Side-chain changes in an antibody Fv modelled against a bacterial DUF4258 domain-containing protein

Target sequence: MRWILGWKWTDHVISQMKERNIQENLIELTLDNPDEIAVGNRERKIYQKKFEDKLLRVIVDGDKIITAYFTKKISKYLSKGESK

Starting Fv: VH: QVQLQQSDAELVKPGASVKISCKASGYNITDDIMHWAKQKPEQGLEWIGYIFQEYGITKYNEKFKGKATLTADKSSSTAYMQLNSLTSEDSAVYFCKRNSFDHWGQGTTLTVSS VL: DIQMTQSPASLSVSVGETVTITCRASENIGYRLAWYQQKQGKSPQLLVYAADRLADGVPSRFSGSGSGTQYSLKINSLQSEDFGSYYCQHTRKSPHTFGGGTRLEIK

Predicted structure:
């Protein structure tokens, strides 16, 4: 397990992010300055940030990163106004 | 290995602008987040903001919005910080720092003097 | 913004003594705290990240501790090369605020 900027990263999550081609910097930006934070199962927080045409969703539990993934279903997850 | 080389010290007049550079060797500067910090003599460090050029993302400390502008150029592997409307309060050493590793530029001393 | 209150501002100690520097955050920062050493005329260098993890190559006489809002850097058996300034910085959220610094002078 590694601590990167105060977040706990398991070897499993690190490997998973590499397999998904998700840079650690994008996860960090999402945690630092999210577009929106949702509440998921077990009161986990889901930090969300748009990068180009995709939304990065970072699921955390306290100070621990559980998983992260990209989705193109931006309107499904963001409650932003549709006027833009 | 990785090195961040900053531009030389500047002596400028109040009201002018300056552009401080930070050139990366050993990696391309656009592949990582770059932070900037200010340190006045005998004072603490202040975080200015960061840029992640690949995604066109910048974030500024509110104190420095309008004062500092962060840019980067992929072809030269160089990050820039422009400081506008200079006053004596801007006299400081300015550092660039790579996000993912403890790599710092050597610092650029800015002196704003009448 | 999260404020970082660092103490003491300066300290004069002898080689071989033990030093403790503290930082208090204005709100919970969840271990997202780093300690830097800066020798005069040089760039800062990372000592500790994630509150208690030693950076590569840092001597084991340095240690970090703390949680929530209260954090400390401890230097056991101070060496002459340890003089300089020390800063904490949180990275909980932007802006990434530094503590005011501690100047460590060797008697």
């Amino acid at each position: 397990m590694r601590w990167i900027l105060g977040w706990k990263w398991t070897d499993h999550v690190i490997s998973q992010m590499k397999e998904r081609n998700i840079q650690e910097n994008l996860i960090e930006l999402t945690l630092d300055n999210p577009d929106e934070i949702a509440v998921g199962n077990r009161e986990r927080k889901i930090y969300q940030k748009k990068f180009e045409d995709k939304l990065l969703r970072v699921i955390v539990d306290g100070d621990k990163i559980i998983t992260a993934y990209f989705t193109k279903k931006i309107s499904k997850y963001l409650s932003k106004g549709e006027s833009k | 290995q990785v090195q961040l080389q900053q531009s030389d010290a500047e002596l400028v007049k109040p009201g002018a602008s300056v552009k401080i550079s930070c050139k990366a060797s050993g990696y391309n500067i656009t592949d990582d987040i770059m932070h900037w910090a200010k340190q006045k003599p005998e004072q603490g460090l202040e975080w200015i903001g960061y840029i992640f050029q690949e995604y066109g993302i910048t974030k500024y400390n509110e104190k420095f919005k309008g004062k500092a502008t962060l840019t980067a150029d992929k072809s030269s592997s160089t990050a820039y910080m422009q400081l506008n409307s200079l006053t004596s309060e801007d006299s400081a050493v300015y550092f660039c720092k790579r996000n993912s590793f403890d790599h710092w530029g050597q610092g650029t001393t800015l002196t704003v003097s009448s | 913004d999260i404020q970082m209150t660092q103490s003491p501002a300066s300290l004069s100690v002898s080689v071989g003594e033990t030093v403790t520097i503290t930082c208090r955050a204005s709100e919970n920062i969840g271990y997202r705290l780093a300690w830097y050493q800066q020798k005069q005329g040089k760039s800062p260098q990372l000592l500790v990240y994630a509150a208690d993890r030693l950076a590569d190559g840092v001597p084991s006489r340095f240690s970090g501790s703390g949680s929530g809002t209260q954090y400390s850097l401890k230097i056991n058996s101070l060496q002459s090369e340890d003089f300089g300034s020390y800063y904490c910085q949180h990275t909980r959220k932007s802006p990434h605020t530094f503590g005011g610094g501690t100047r460590l002078e060797i008697k």

The starting Fv meets two parts of the DUF4258 protein. The heavy chain covers a helix bearing N25, L26, L29 and D32, along with nearby N33 and F51. The light chain meets the N-terminal loop from W3 to W7 and also reaches D32 and D63. Target residues carry no prefix, while antibody residues are marked H: or L: and numbered sequentially along each chain. All structures and binding outcomes are computed, not observed in experiments. Each variant is compared with the template, the best design up to that point.

1. The variant changes F to I at position H:52, in CDR-H2, where the ring lies against N25, L26 and L29. The result is a large predicted loss. The model cannot place the complex reliably, so contacts offer no explanation.

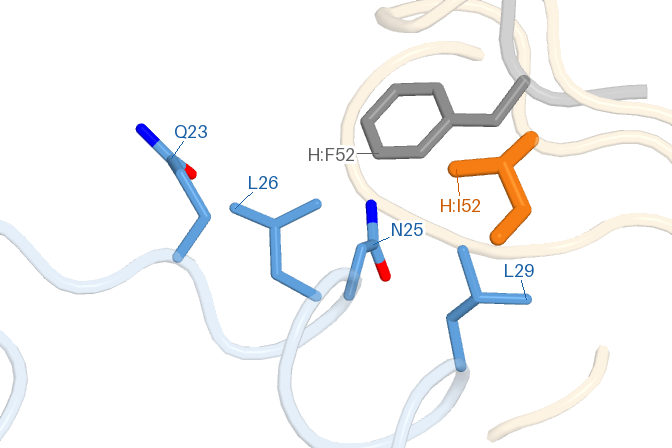
F to I at H:52 beside N25, L26 and L29, with the old side chain in gray, the new one in orange and target residues in blue. Throughout, dashed lines are the polar contacts of just the one model drawn; some don't hold up in repeat predictions, and the text doesn't count them.

2. Y to V at position H:55 is paired with K to R at L:93. The tyrosine contacts L26 and F51, and the lysine grazes D32. This variant is predicted to bind more tightly and becomes the template. Valine keeps only L26, arginine remains marginal, and hydrogen bonds appear from the H:D31 backbone to N25 and from H:E54 to Q23. A compact hydrophobe may suit L26, though neither change is isolated.

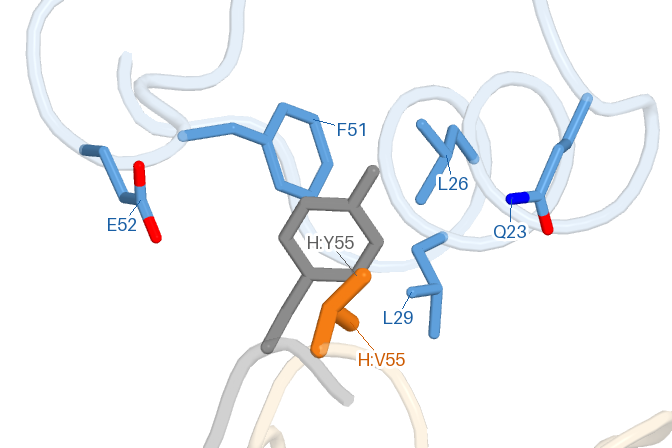
Y to V at H:55, near L26, L29 and F51.

3. V to N at position H:55, beside L26, accompanies R to K at L:93, at the edge of D32. The pair is predicted to diminish binding sharply. Contacts are essentially unchanged. A polar amide is plausibly a poor partner for leucine, but the return to lysine may contribute.

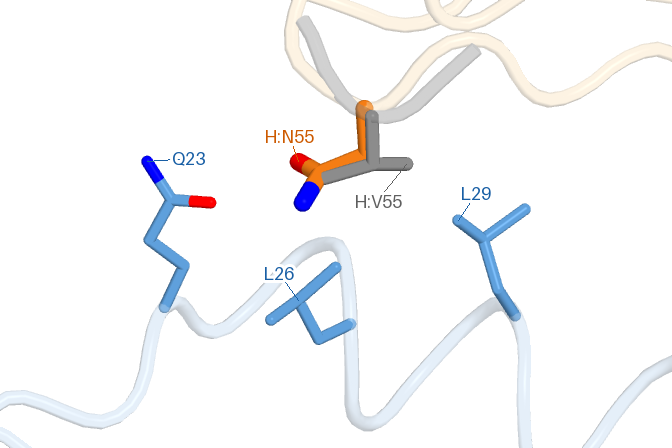
V to N at H:55, near Q23, L26 and L29.

4. F to L at position H:52 replaces the ring that touches N25, L26 and L29. The change is predicted to be deleterious. Leucine retains N25 and L29 but misses L26, which may matter in this template.

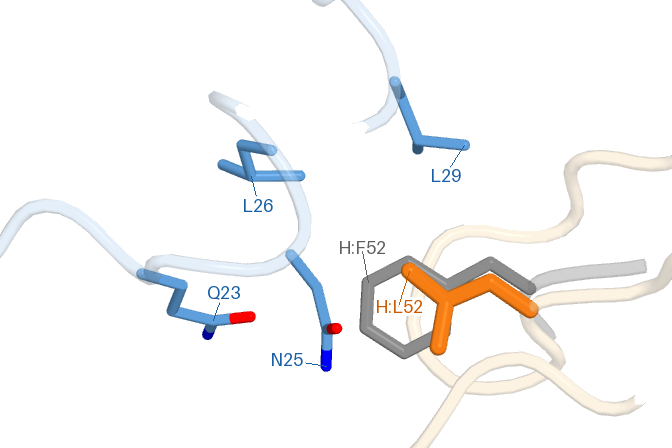
F to L at H:52, with N25, L26 and L29.

5. I to T at position H:33, in CDR-H1, alters a residue resting on N25 and L29. A large loss is predicted. Threonine only brushes both, suggesting that the helix needs the longer, nonpolar side chain here.

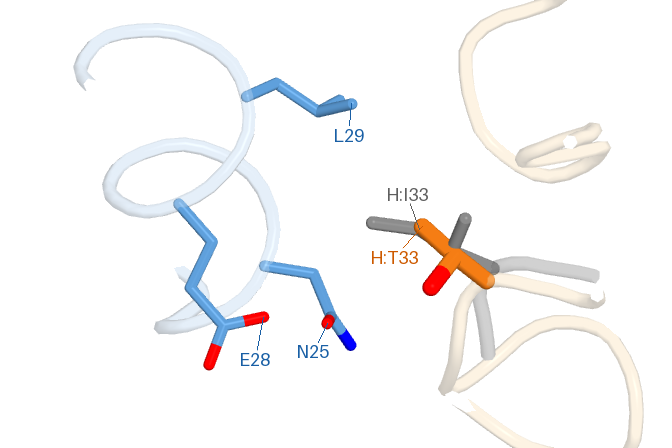
I to T at H:33, near N25, E28 and L29.

6. F to L at position H:52, over N25, L26 and L29, now comes with R to S at L:93, which skirts D32. The variant is predicted to bind more weakly. L26 is again lost and serine stays peripheral. The outcome resembles that of leucine alone, so serine has no evident effect.

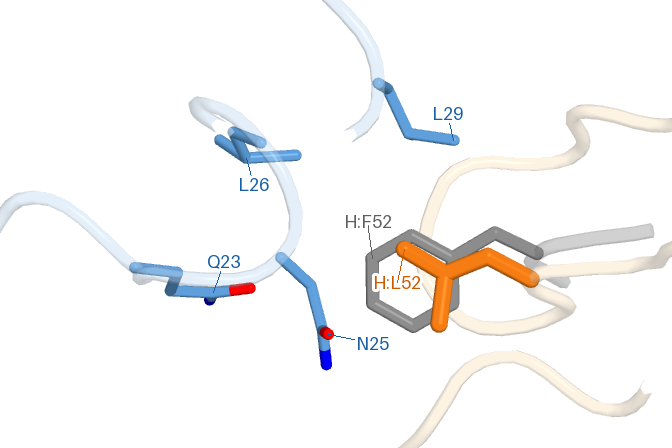
F to L at H:52, with Q23, N25, L26 and L29.

7. V to T at position H:55 is combined with T to I at L:91, in CDR-L3. The old residues contact L26 and L5, respectively. The combination gives a predicted loss. Threonine makes only glancing contact with L26 and L29, while isoleucine still meets L5. Added polarity at the first site or bulk at the second could be responsible.

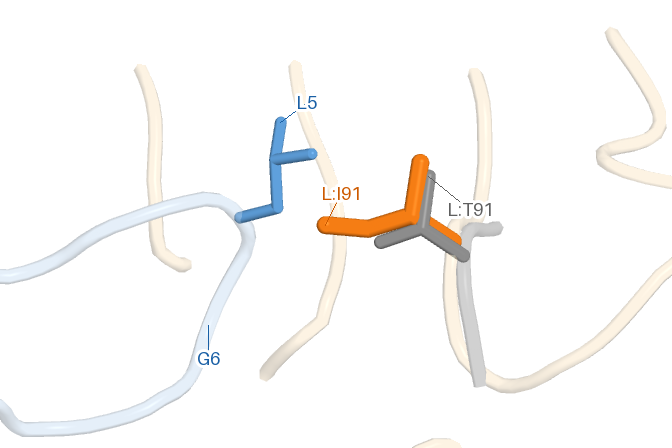
T to I at L:91, beside L5 and G6.

8. S to N at position L:94 changes a residue that hydrogen-bonds to D32, with its backbone also engaged. The change is predicted to be strongly deleterious. Asparagine holds no stable target contact, and H:I33 and H:F52 leave L29, despite some new contacts elsewhere. The short hydroxyl probably fits the carboxylate in a way the longer amide cannot.

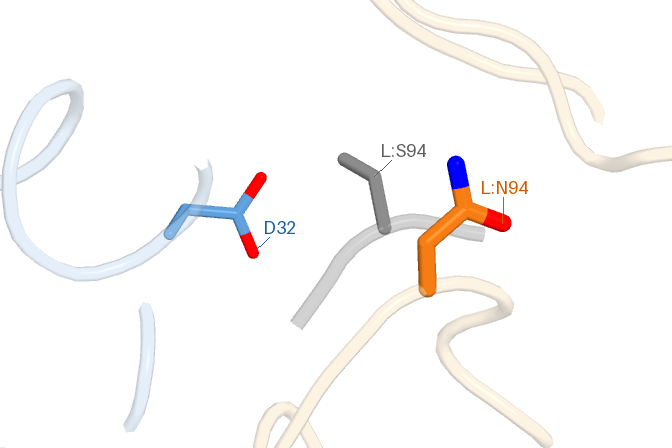
S to N at L:94, beside D32.

9. Y to F at position H:50 joins R to L at L:53. The tyrosine touches L29 and hydrogen-bonds to D32, and the arginine lies against W3. Binding is predicted to weaken. Leucine keeps W3, but phenylalanine retains only L29, and the H:I57 contact with L29 and H:K59 contact with N33 disappear. The missing hydroxyl is a likely, though unisolated, cause.

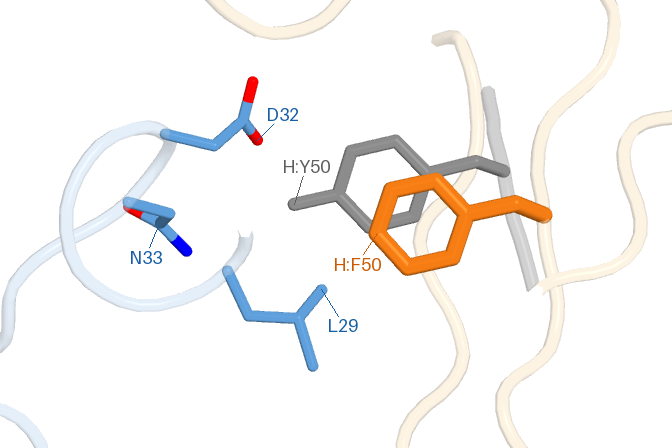
Y to F at H:50, with L29, D32 and N33.

10. T to G at position L:91 removes a side chain that contacts L5. The change is predicted to boost binding and enters the template. Glycine scarcely reaches L5 or D32, but the pose shifts: W3 leaves L:Y49 and settles against H:I33, H:Y50 and H:N99. Hydrogen bonds to N25 and E28 are lost. The freed space may permit a better seat for the tryptophan.

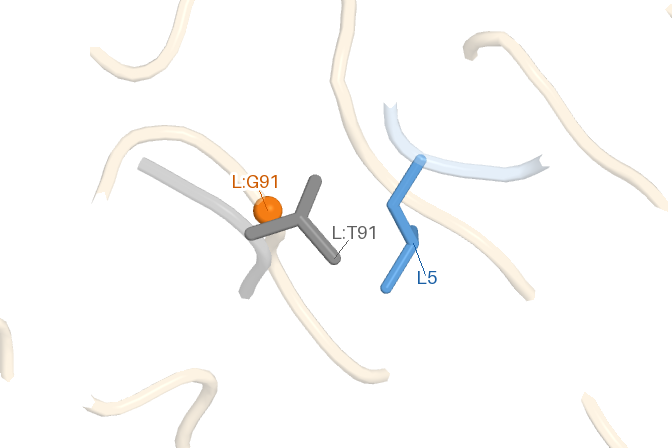
T to G at L:91, beside L5.

11. H to W at position L:90 is made with R to Y at L:92. The histidine lightly contacts L5, and the arginine brushes W7 and Y47. The variant is predicted to bind much more weakly. Tyrosine meets G6 and W7, while tryptophan finds no lasting partner. The pose moves and W3 loses those heavy-chain neighbors, perhaps because of the added aromatic bulk.

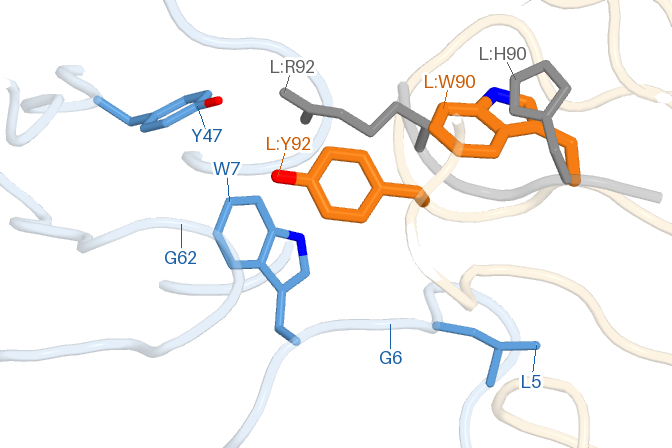
H to W at L:90 and R to Y at L:92, near L5, G6, W7 and Y47.

12. A to K at position L:50 is paired with R to K at L:92. The alanine is marginally in touch with I4 and K8, as the arginine is with W7 and Y47. The pair is predicted to be neutral and is not retained. L:K50 hydrogen-bonds to the W7 backbone and contacts K8, but L:K92 disengages and H:Y50 loses W3. Gains and losses may cancel.

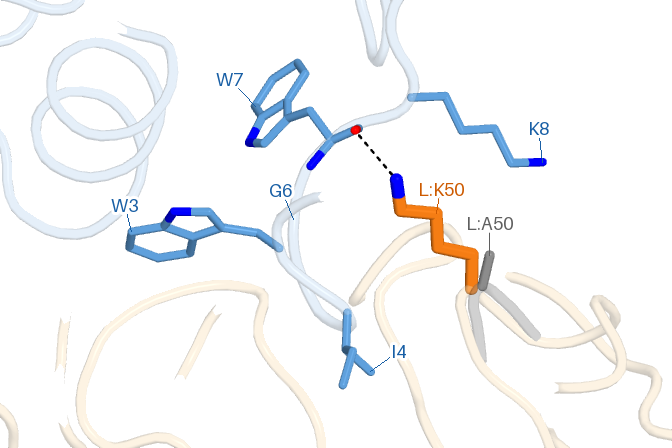
A to K at L:50, near I4, W7 and K8.

13. Y to W at position H:50 enlarges a ring that touches W3 and L29 and hydrogen-bonds to D32. A large predicted loss follows. Tryptophan keeps L29 and the hydrogen bond but loses W3, and H:I33, H:V55 and H:I57 lose hydrophobic contacts. The indole appears too bulky, even with the bond preserved.

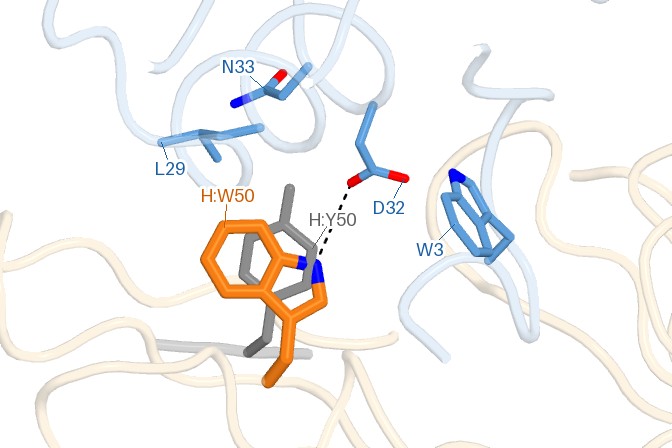
Y to W at H:50, with W3, L29, D32 and N33.

14. F to Y at position H:52 accompanies I to L at H:57. The phenylalanine now contacts Q23, N25 and L29, and the isoleucine spans L29 and F51. Predicted binding is about unchanged, and the template stands. Both new residues keep L29, while Q23 and F51 drop away and H:V55 leaves L26. These peripheral contacts may matter little in this pose.

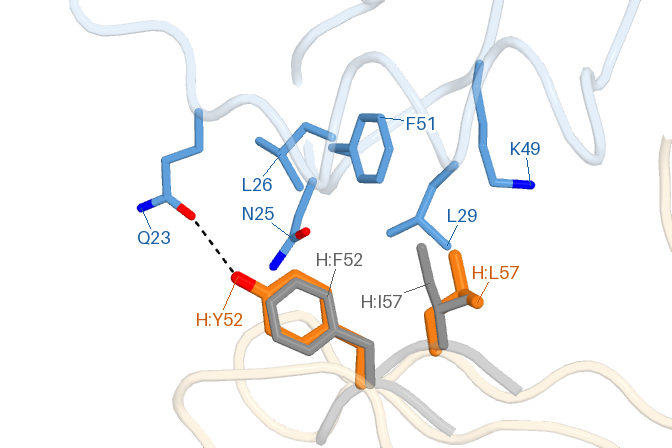
F to Y at H:52 and I to L at H:57, near N25, L29 and F51.

15. R to H at position L:32, in CDR-L1, replaces a residue that lies along L5, G6 and W7 and forms a salt bridge with D63. The outcome is a predicted gain, and the change is carried forward. Histidine gives up the salt bridge but hydrogen-bonds to the L5 and G6 backbone. L:R92 gains a bond to Y47, and L:S94 a backbone-to-backbone bond with D32. Securing the loop's main chain seems to outweigh the charge pair.

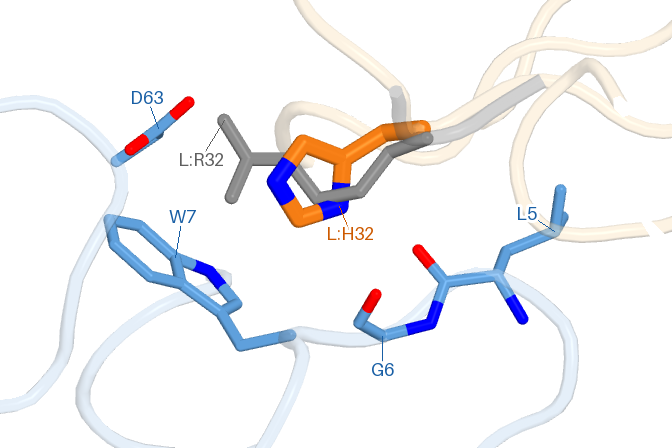
R to H at L:32, with L5, G6, W7 and D63.

16. I to T at position H:33 is combined with Y to F at H:50. Both old residues contact W3 and L29; isoleucine also touches N25, and tyrosine hydrogen-bonds to D32. The pair is predicted to diminish binding greatly. Threonine loses L29, phenylalanine loses D32, and the bonds from H:K59 to N33 and between the L:S94 and D32 backbones vanish. Both changes probably loosen the hold on the helix, as variants 5 and 9 suggest.

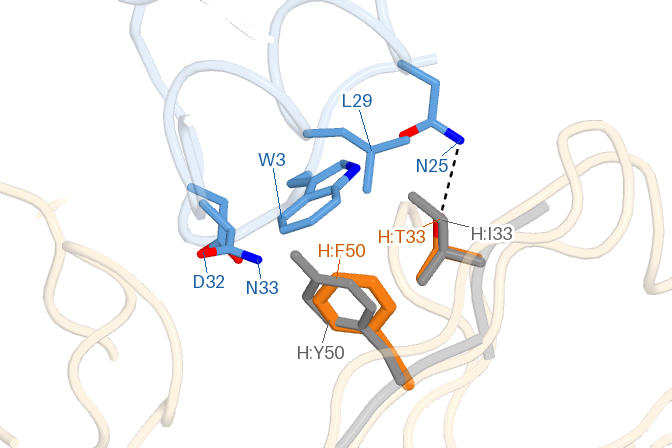
I to T at H:33 and Y to F at H:50, with W3, N25, L29 and D32.

17. F to A at position H:52, against N25 and L29, comes with R to N at L:93, on the fringe of D32. The pair is predicted to be beneficial and joins the template. Alanine keeps L29, and asparagine sits more closely against D32. The ring may be dispensable in the shifted pose, where it no longer reaches L26, but neither change can be credited alone.

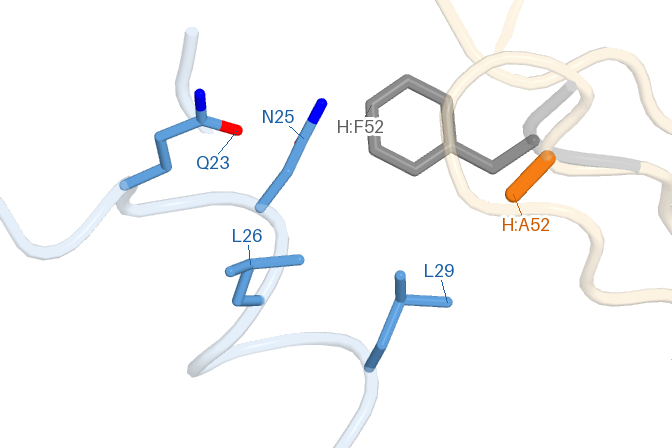
F to A at H:52, near N25, L26 and L29.

18. N to H at position H:99, in CDR-H3, alters a neighbor of W3. The variant is predicted to bind more weakly. Histidine still touches W3, but H:I33 and H:Y50 no longer do, and H:K59 loses its bond to N33. The larger ring may push the tryptophan from its seat.

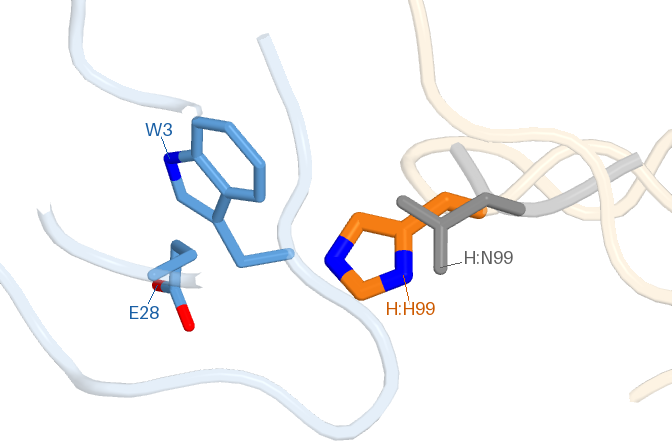
N to H at H:99, with W3 and E28.

The best design is variant 17, which carries H:A52, H:V55, L:H32, L:G91 and L:N93. It is predicted to bind much more tightly than the starting Fv, with a confidently modelled interface.

Final Fv: VH: QVQLQQSDAELVKPGASVKISCKASGYNITDDIMHWAKQKPEQGLEWIGYIAQEVGITKYNEKFKGKATLTADKSSSTAYMQLNSLTSEDSAVYFCKRNSFDHWGQGTTLTVSS VL: DIQMTQSPASLSVSVGETVTITCRASENIGYHLAWYQQKQGKSPQLLVYAADRLADGVPSRFSGSGSGTQYSLKINSLQSEDFGSYYCQHGRNSPHTFGGGTRLEIK

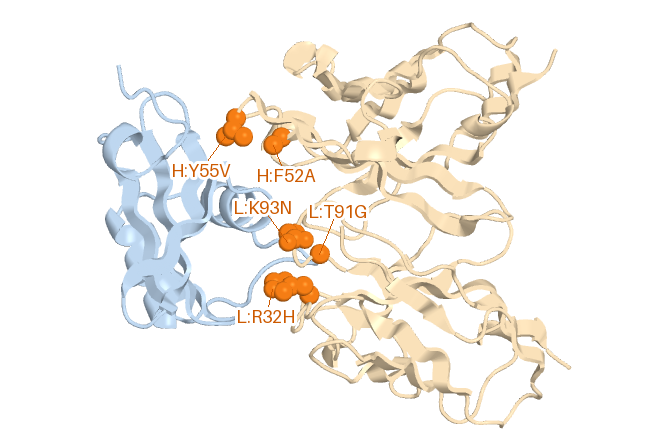
The final complex, with the target in pale blue, the Fv in pale orange and side chains that differ from the start as orange spheres.

For this target, the predictions favor a binder organized around D32, L29 and W3. D32 takes hydrogen bonds from tyrosine at H:50, serine at L:94 and histidine at L:96. L29 and W3 share nonpolar cover from isoleucine at H:33 and the H:50 ring, with a small asparagine at H:99 beside W3. The N-terminal loop is best served by glycine at L:91 and a backbone-bonding histidine at L:32. Valine at H:55, alanine at H:52 and asparagine at L:93 are supported only as members of pairs, and the preference at H:52 may depend on the pose. The predictions disfavor polar residues facing L26 or L29, branched aliphatic residues at H:52 in the early pose, loss of the hydroxyls that meet D32, and extra bulk at H:50, H:99 or the L:90 and L:92 pair.